Student: How does a small protein hold a surface crowded with arginines, when acids, prolines and aromatic rings sit close by? The target is a Peptidase M28-like protein from Robiginitomaculaceae, possibly one domain of it, and the binder is a 65-residue minibinder.
Target sequence: MRKILALPILAALSACSPIAPEADMQTALRVFETLSADDMQGRATGTEGGNKARAYLKTEIKTLKVFDETSAEVFTFTPRSRDGAFQEDIVGENLIGLIDIDDKDQGPILIITAHYDHLGQRGDDIYNGADDNASGSAALFAIAESFKKQPPQHDIAFVWLDAEERGLSGARAYVSANNNFKDRPAFNLNLDMVSQNQDELYFAGSYHLPALKPLMEKAGKNTGLTLSFGHDRPEEGPNDWTLQSDHGAFHAVSIPFGYFGVEDHPHYHRPSDTFDSVPLAFYESSVQTLINAAHILDDNLENLARKGTEIKPAQAE
Starting binder: MLRIYVEDVYVLRYKDGKLTYVEGVEVPESLAEFILFTIEKHGEDHRILSWRGLLVELEEVDDDE

In silico complex, binder last:
Amino acid sequence: MRKILALPILAALSACSPIAPEADMQTALRVFETLSADDMQGRATGTEGGNKARAYLKTEIKTLKVFDETSAEVFTFTPRSRDGAFQEDIVGENLIGLIDIDDKDQGPILIITAHYDHLGQRGDDIYNGADDNASGSAALFAIAESFKKQPPQHDIAFVWLDAEERGLSGARAYVSANNNFKDRPAFNLNLDMVSQNQDELYFAGSYHLPALKPLMEKAGKNTGLTLSFGHDRPEEGPNDWTLQSDHGAFHAVSIPFGYFGVEDHPHYHRPSDTFDSVPLAFYESSVQTLINAAHILDDNLENLARKGTEIKPAQAE
Amino acid sequence: MLRIYVEDVYVLRYKDGKLTYVEGVEVPESLAEFILFTIEKHGEDHRILSWRGLLVELEEVDDDE
């Protein structure tokens, strides 16, 4: 008698490859709901809501007790105004948790990013940004916990990036700081909008590094979603995502990247992008796919990671 | 008619499926293509876009020019 038991699922998950841990969704779901709540006021960089979100994330990062080191990176950018008037600089802050496996600065490093800022409040409308990008920010916690259960082979930096919605300013600041990439090969995995659009998650980056495709096909196998590949070819024009999120800053300095995100959906950049709108079963499948991807990238990092180069002025726009 | 701002700079107008450039303003063709593509995909009531991290805002105005 075959009553739907966990055995078939467990057997499918144990096929002959390195096994990534099963997702623990408890911390991720708490963080996801908290970041996307009204009292975070849409987390716009340099606002009271952005400051509250940052303070909350700092607390959750410390409470997780996974990281050997935690740090913050303060940066500034200058906003424009419609009338050309002088504007004071806005202060942003990236948050970093490091799992430090070797003597620091030895082998390659995996850098897993998600932005935590969003659009703020506009009139009476709060842009809670659940999918964009509390979903990715929260997923970093589940991925980090998975490496507590199954330790990585290489150093991993988990980076909550600020000011993605303001010209990728947080990612640009992170890439520019302290020559982190000139002496050490790196790979960037960027997460941006990983909780919406029914049952399909996209991976972009295998056009630029073809070795990623068979690896990410393995990551998406039997996780309960469709993993699609695309949005990374120049021929796609406006539908090429290579430069559209924080991984673009890494790509600009020749650091290889992988990007997970959903296709645009009706809630994108709207007040309806709320935690209540999220299909949570899909989010769990998405997080499991991300955990699998992170462990596979770690296992293959020596072949995938590259040292960076300086950004040429013409590419900086 | 929609006015289109990139990082608060007024750069384009959209009306009846067509973009026109604000006089004296240069806009990359790839940005103009992105804006048209996004309006066609999501409709004219989708007012906040992101192009390579730059905030793109659409504002409905009257046709009194």
């Amino acid at each position: 008698m075959r009553k739907i038991l966990a055995l078939p699922i467990l057997a499918a998950l144990s096929a002959c490859s390195p096994i990534a841990p099963e997702a623990d969704m408890q911390t991720a779901l708490r963080v996801f709901e908290t970041l996307s709540a009204d009292d975070m006021q849409g987390r716009a960089t340099g606002t009271e809501g952005g400051n509250k979100a940052r303070a909350y994330l700092k607390t959750e990062i410390k409470t997780l007790k996974v990281f050997d080191e935690t740090s913050a990176e303060v940066f500034t950018f200058t906003p424009r105004s419609r009338d050309g008037a002088f504007q004071e600089d806005i202060v942003g802050e990236n948050l970093i948790g490091l799992i430090d496996i070797d003597d620091k600065d030895q082998g390659p490093i995996l850098i897993i990013t998600a932005h935590y800022d969003h659009l703020g409040q506009r009139g009476d409308d709060i842009y809670n940004g659940a999918d964009d990008n509390a979903s990715g920010s929260a997923a970093l916690f589940a991925i980090a916990e998975s490496f507590k259960k199954q330790p990585p082979q290489h150093d991993i930096a988990f980076v909550w990036l600020d000011a993605e919605e303001r010209g990728l300013s947080g990612a640009r600041a992170y890439v520019s700081a302290n020559n982190n990439f000139k002496d050490r090969p790196a790979f960037n995995l960027n997460l941006d909008m990983v909780s919406q659009n029914q049952d399909e998650l996209y991976f972009a980056g295998s056009y630029h590094l073809p070795a990623l495709k068979p690896l990410m096909e393995k990551a998406g196998k039997n996780t309960g979603l469709t993993l699609s590949f695309g949005h990374d070819r120049p021929e796609e024009g406006p539908n090429d995502w290579t430069l559209q999120s924080d991984h673009g800053a890494f790509h600009a300095v020749s650091i290889p990247f992988g990007y997970f995100g959903v296709e645009d959906h009706p809630h994108y950049h709207r007040p309806s992008d709320t935690f209540d709108s999220v299909p949570l079963a899909f989010y769990e499948s998405s997080v499991q796919t991300l955990i699998n991807a992170a462990h596979i990238l770690d296992d293959n990092l020596e072949n995938l990671a590259r040292k960076g180069t300086e950004i040429k002025p013409a590419q900086a726009e | 008619m929609l006015r289109i701002y990139v990082e608060d700079v007024y750069v384009l107008r959209y009306k009846d499926g067509k973009l026109t450039y604000v006089e004296g303003v240069e806009v990359p063709e790839s940005l103009a293509e992105f804006i048209l593509f996004t309006i066609e995909k999501h409709g004219e009531d989708h007012r906040i876009l992101s192009w390579r991290g730059l905030l793109v805002e659409l504002e409905e105005v009257d046709d009194d020019e």

Tutor: The binder has to answer several kinds of chemistry at once. In the starting model, its E7 pairs with the target's R166, its E57 and E59 with the target's R82, and its D45 with the target's R270. Its K41 reaches the acidic E263 of the target. Between these charges, binder F34 and F37 lie against the target's P238, and I48 fills a spot lined by the target's L119, Y127 and H269. Keep one caution in mind: the structures are models, and every effect on binding is a computed judgement, taken from how a structure predictor rated the interface, not a measurement.

Student: Let's start on strand 4, where W51 lies near the edge of the contact. Should I expect W51Q to boost binding?

Tutor: No, expect a large decline, so the starting design remains the working design. W51 only grazes the target's Q244 and E317, and Q51 still grazes Q244. But the neighbouring backbone hydrogen bonds from S50 and R52 to Q244 disappear from the model. Losing a big aromatic side chain may unsettle this strand, though the slight direct contacts don't prove it.

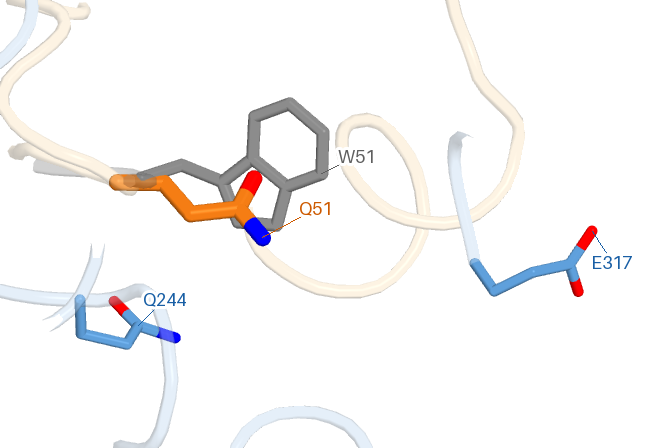
W51Q in close-up, with the old side chain in gray, the new one in orange and the target's Q244 and E317 in blue. Throughout, dashed lines are the polar contacts of just the one model drawn; the text goes by what most predictions agree on, which may be fewer bonds.

Student: Next door is R52, in a loop, lying on the target's L243. What happens to binding if we go with R52E?

Tutor: Binding is predicted to get weaker, and the swap is dropped. E52 keeps both the packing on L243 and the backbone hydrogen bond to Q244, so the local contacts don't explain the drop. Farther off, K41 loses its salt bridge with the target's E263, and H42 and H46 lose packing. Reversing the charge may be what hurts, but that is only an inference.

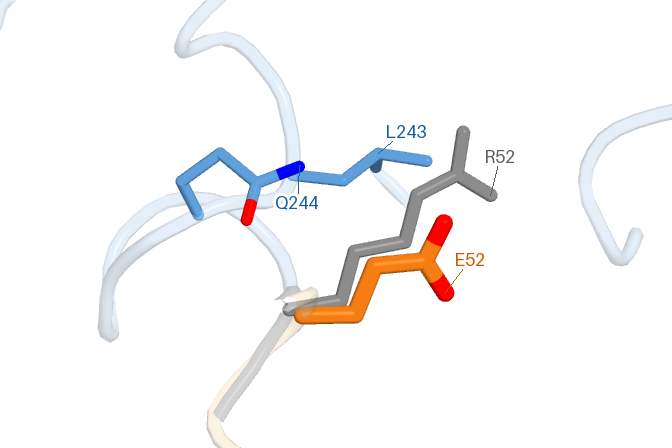
R52E in close-up, beside the target's L243 and Q244.

Student: E59 on strand 5 is one of the acids facing the target's R82. Say what E59V does to the interaction with the target.

Tutor: Nothing notable; the interaction is expected to hold, and the working design stays put. V59 has no steady contact, so one salt bridge is gone. E57 still pairs with R82, however, and binder V9 and V25 now lie against that arginine, which may make up for the loss.

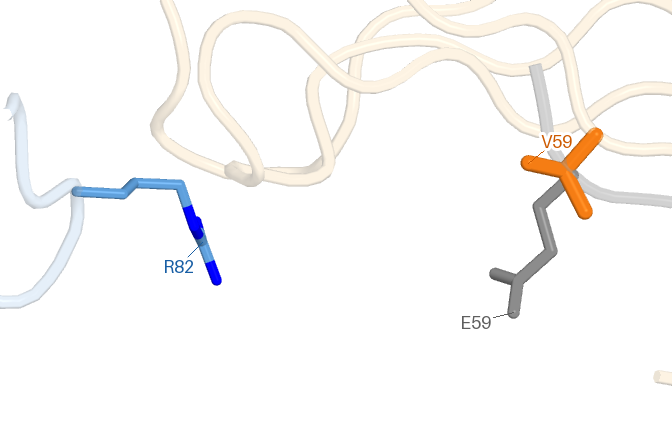
E59V in close-up, with the target's R82.

Student: D64 is in the tail, near the end of the chain. How is binding affected by D64E?

Tutor: It isn't, really, according to the prediction, so nothing is carried forward. Neither D64 nor E64 has a steady target contact, and the swap keeps the negative charge.

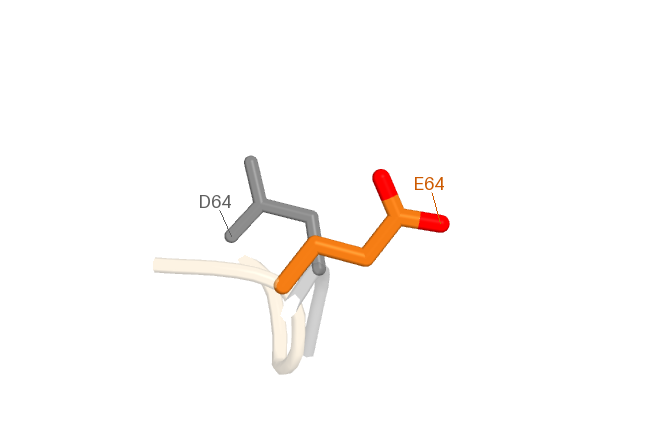
D64E in close-up, with no target residue near enough to be drawn.

Student: Now a triple: F34N on helix 1, W51Q on strand 4 and G53K in the loop after it. Should I expect F34N, W51Q and G53K together to boost binding?

Tutor: No, expect a steep decline; the working design is unchanged. The model no longer places the binder with any confidence, so there are no new contacts to read. Before the swaps, F34 packs on the target's P238 and G53 shares a backbone hydrogen bond with G167. W51Q is already predicted to be harmful alone, so the shares of F34N and G53K can't be separated out.

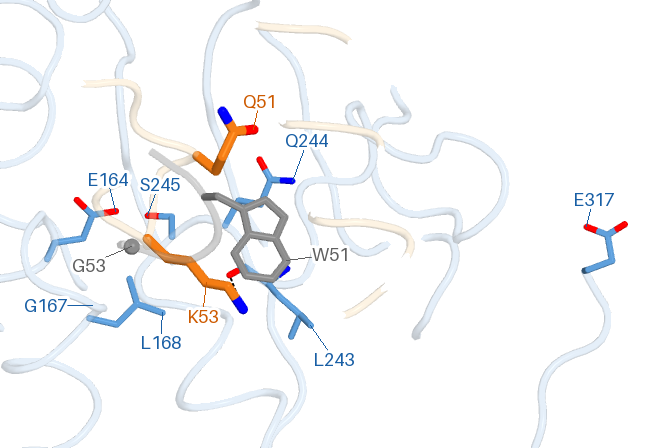
G53K and W51Q in close-up, with target residues including G167, L243, Q244 and E317.

Student: Back to helix 1. H42 hydrogen-bonds to the target's D264 and rests against it. What happens to binding if we go with H42L?

Tutor: It improves, by the model's reckoning, and L42 joins the working design. The swap gives up the hydrogen bond to D264, but L42 packs on the target's Y268 instead. A greasy side chain plausibly suits an aromatic ring better than histidine does. Nearby, K41 now packs on D264, and H46 hydrogen-bonds to the backbone of Y268.

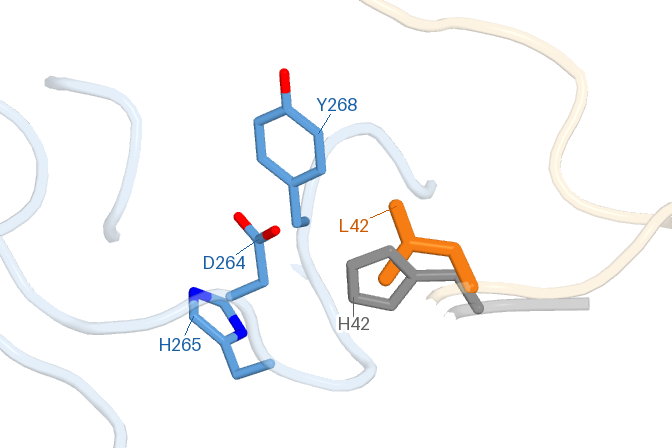
H42L in close-up, with the target's D264, H265 and Y268.

Student: With L42 in place, look at L54 on strand 5, close to the target's G167. Say what L54N does to the interaction with the target.

Tutor: Nothing notable; the interaction is predicted to hold, and L54 stays. Leucine and asparagine both just brush G167. With so little contact at stake, the change in polarity seems to matter little.

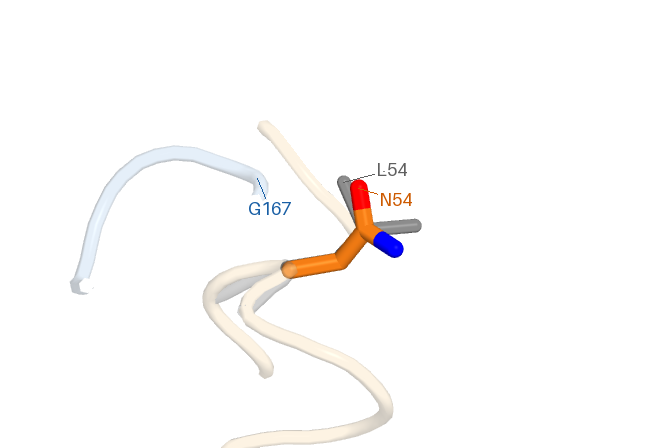
L54N in close-up, with the target's G167.

Student: R52 again, this time with an aromatic replacement. How is binding affected by R52Y?

Tutor: Negatively, and the predicted loss is large, so R52 stays. Y52 actually packs on both L243 and Q244 and keeps its backbone hydrogen bond, while S50 loses its own bond to Q244. More packing clearly isn't enough here. What Y52 and the earlier E52 share is the loss of arginine's positive charge, which may be the reason, although no contact in the model shows what that charge does.

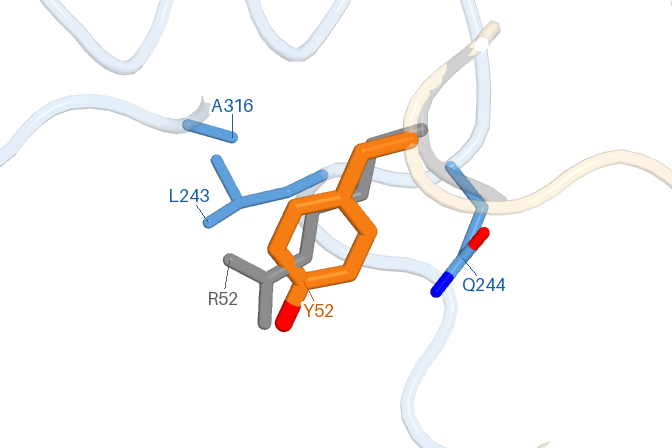
R52Y in close-up, with the target's L243, Q244 and A316.

Student: F34 is the helix 1 ring lying on the target's P238. Should I expect F34Y to boost binding?

Tutor: No, expect no change, and the working design keeps F34. Y34 packs on the same proline, so one aromatic ring seems to serve as well as the other.

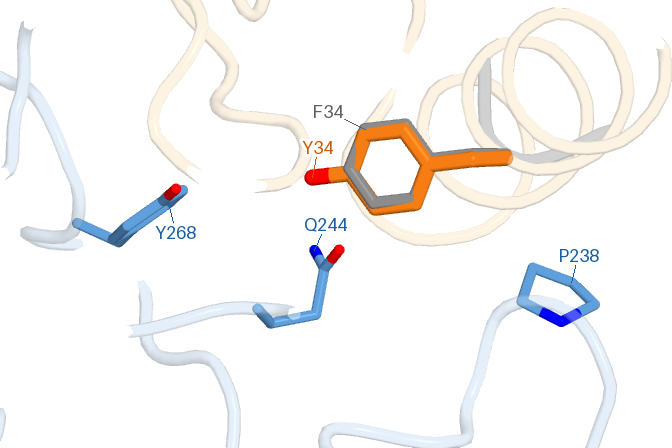
F34Y in close-up, with the target's P238, Q244 and Y268.

Student: Another triple, then: E7F in a loop, plus L54F and L55K on strand 5. What happens to binding if we go with E7F, L54F and L55K?

Tutor: Binding is predicted to get much weaker, and all three are dropped. F7 packs on the target's R166, but E7's salt bridge with it is gone. F54 gains packing on G167, K55 only skims E165, and L42 loses its hold on Y268. The lost charge pairing is a likely contributor, yet this step alone can't assign the blame.

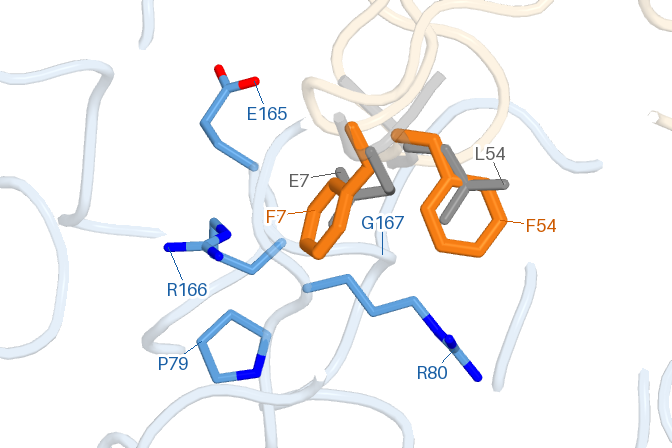
E7F and L54F in close-up, with target residues including R80, R166 and G167.

Student: Beside E7 is D8, which packs on the target's S81 and R82 and forms a salt bridge with R82. Say what D8R does to the interaction with the target.

Tutor: It loosens the interaction badly, by the prediction, and D8 stays. The model finds no pose it trusts. A likely reason is repulsion: R8 would bring a positive charge up to the target's R80 and R82.

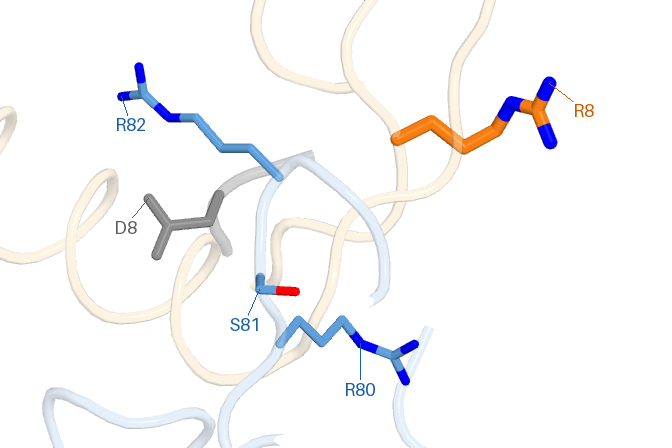
D8R laid onto the earlier design's pose, near the target's R80, S81 and R82.

Student: What about a neutral side chain there, in company? The step combines D8N, F34Y on helix 1, and D45N in the loop facing the target's R270. How is binding affected by D8N, F34Y and D45N?

Tutor: Positively, as modelled, and all three enter the working design. N8 gives up the salt bridge but hydrogen-bonds to the backbone of R80 and packs on R80, S81 and R82. Y34 stays on P238. N45 loses its salt bridge and only touches R270. F34Y makes no difference alone, so the gain more likely involves D8N, D45N or the combination; no step separates them.

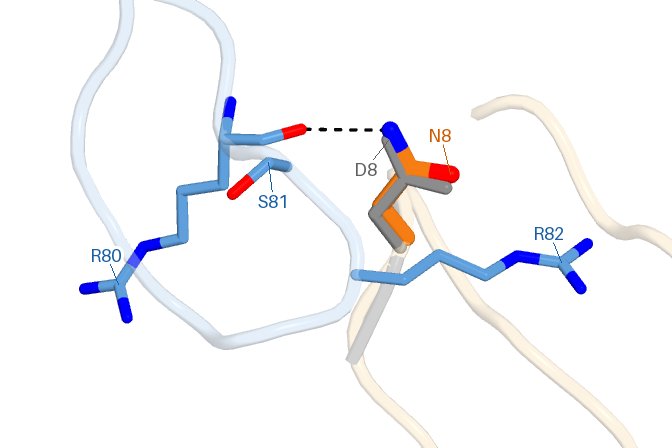
D8N in close-up, with the target's R80, S81 and R82.

Student: Y21 on strand 3 has no steady contact with the target. Should I expect Y21I to boost binding?

Tutor: No, expect no change; Y21 stays. I21 makes no steady contact either, so the interface gives little reason for a shift.

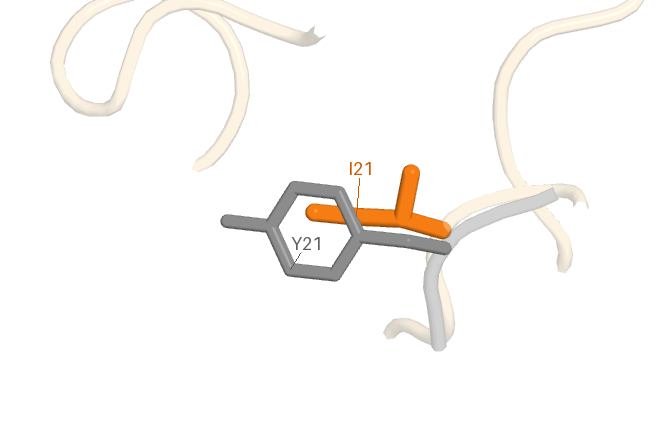
Y21I in close-up, with no target residue near enough to be drawn.

Student: Here are three more at once: Y10Q on strand 2, with L54N and V56I on strand 5. L54 now packs on the target's G167; the other two don't touch the target. What happens to binding if we go with Y10Q, L54N and V56I?

Tutor: Binding is expected to weaken, so the working design holds. N54 merely grazes G167, N8 loses its hydrogen bond to the backbone of R80, and E59 loses its salt bridge with R82. The contacts show the damage but not which swap causes it.

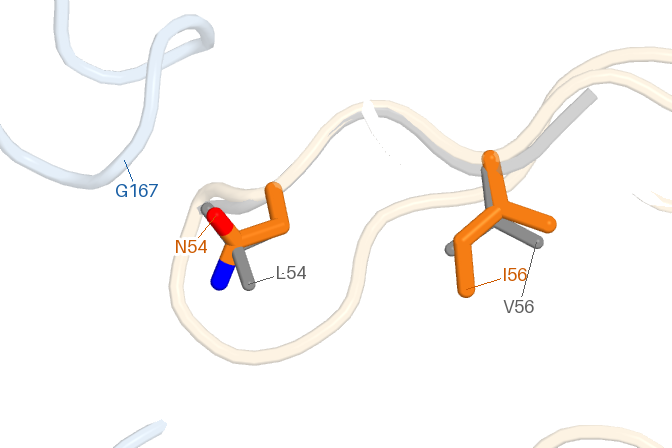
L54N and V56I in close-up, with the target's G167.

Student: Then take one of them alone. Say what L54N does to the interaction with the target in this newer background.

Tutor: Nothing notable; the interaction is again predicted to hold, and L54 stays. N54 trades packing on G167 for light touches on E165 and G167. That makes L54N an unlikely sole culprit in the previous step.

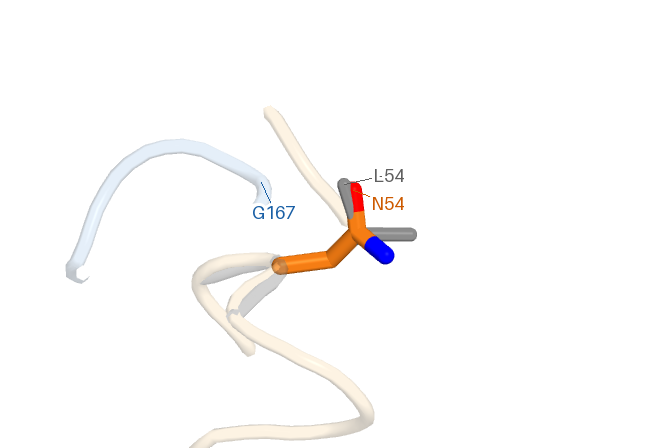
L54N in close-up, in the newer background, with the target's G167.

Student: Now keep Y10Q and L54N, but add T38S on helix 1, which is also away from the target. How is binding affected by Y10Q, T38S and L54N?

Tutor: It isn't, really, as far as the prediction goes, and none of them is kept. H46 loses its hydrogen bond to the backbone of Y268, apparently at little cost. Since Y10Q and L54N are tolerated here, suspicion for the earlier drop shifts towards V56I, though it is never tried alone.

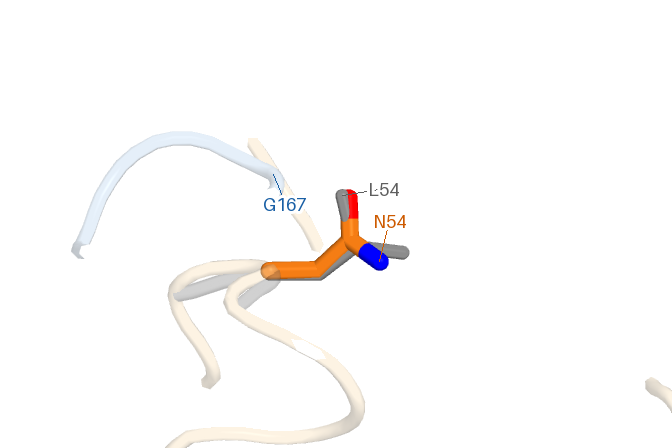
L54N in close-up, from the step with Y10Q and T38S, with the target's G167.

Student: E7 once more, with its salt bridge to the target's R166. Should I expect E7L to boost binding?

Tutor: No, expect a large decline; E7 stays. The model loses confidence in where the binder sits. Leucine has no charge to offer R166, and the same is true of F7 in the earlier triple, so the lost salt bridge is a reasonable explanation for both.

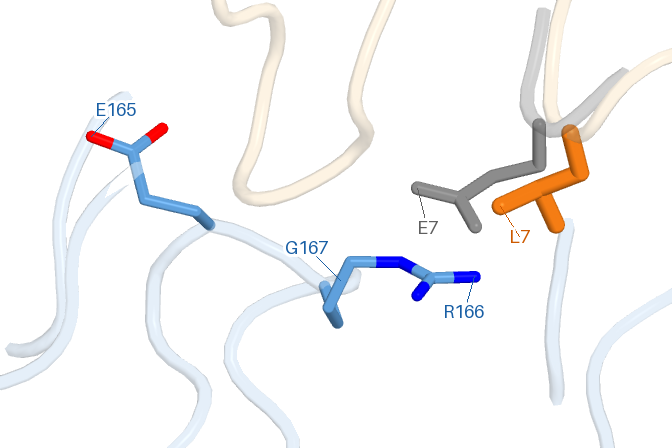
E7L laid onto the earlier design's pose, near the target's E165, R166 and G167.

Student: So which design comes out best?

Tutor: The one carrying H42L, D8N, F34Y and D45N, which is predicted to bind better than the start.
Final binder: MLRIYVENVYVLRYKDGKLTYVEGVEVPESLAEYILFTIEKLGENHRILSWRGLLVELEEVDDDE

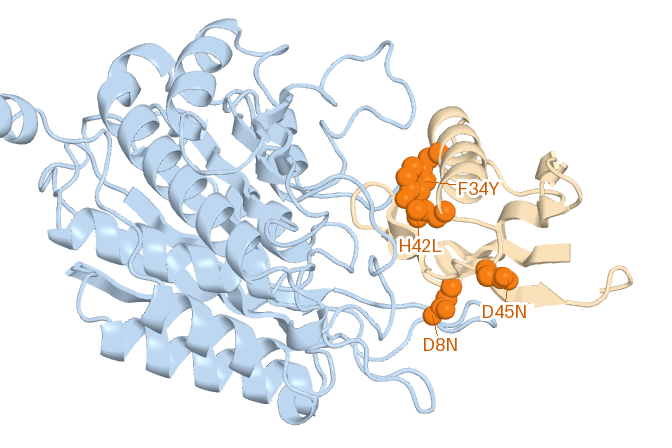
The whole final complex, with the target in pale blue, the binder in pale orange and the side chains that differ from the start as orange spheres.

Student: What does this target want from a binder?

Tutor: The predictions favor an acid at position 7, facing R166; greasy replacements fail there. At position 8, they favor a small polar or acidic side chain and warn against a positive one. N8 arrives with other swaps, so its own benefit is unproven. Position 42 favors leucine against Y268, and position 34 accepts either F or Y on P238.

Keep W51 and R52, even though their contacts don't fully show why they matter. By contacts alone, I48, F37 and K41 also look worth keeping, but no step tests them. Position 59 can lose its acid while E57 still pairs with R82, and position 54 takes L or N. Sites away from the target, such as 21 and 64, offer little to gain, and V56I deserves caution. Above all, avoid trading E7's well-placed charge for extra grease, and don't assume that more packing means stronger predicted binding.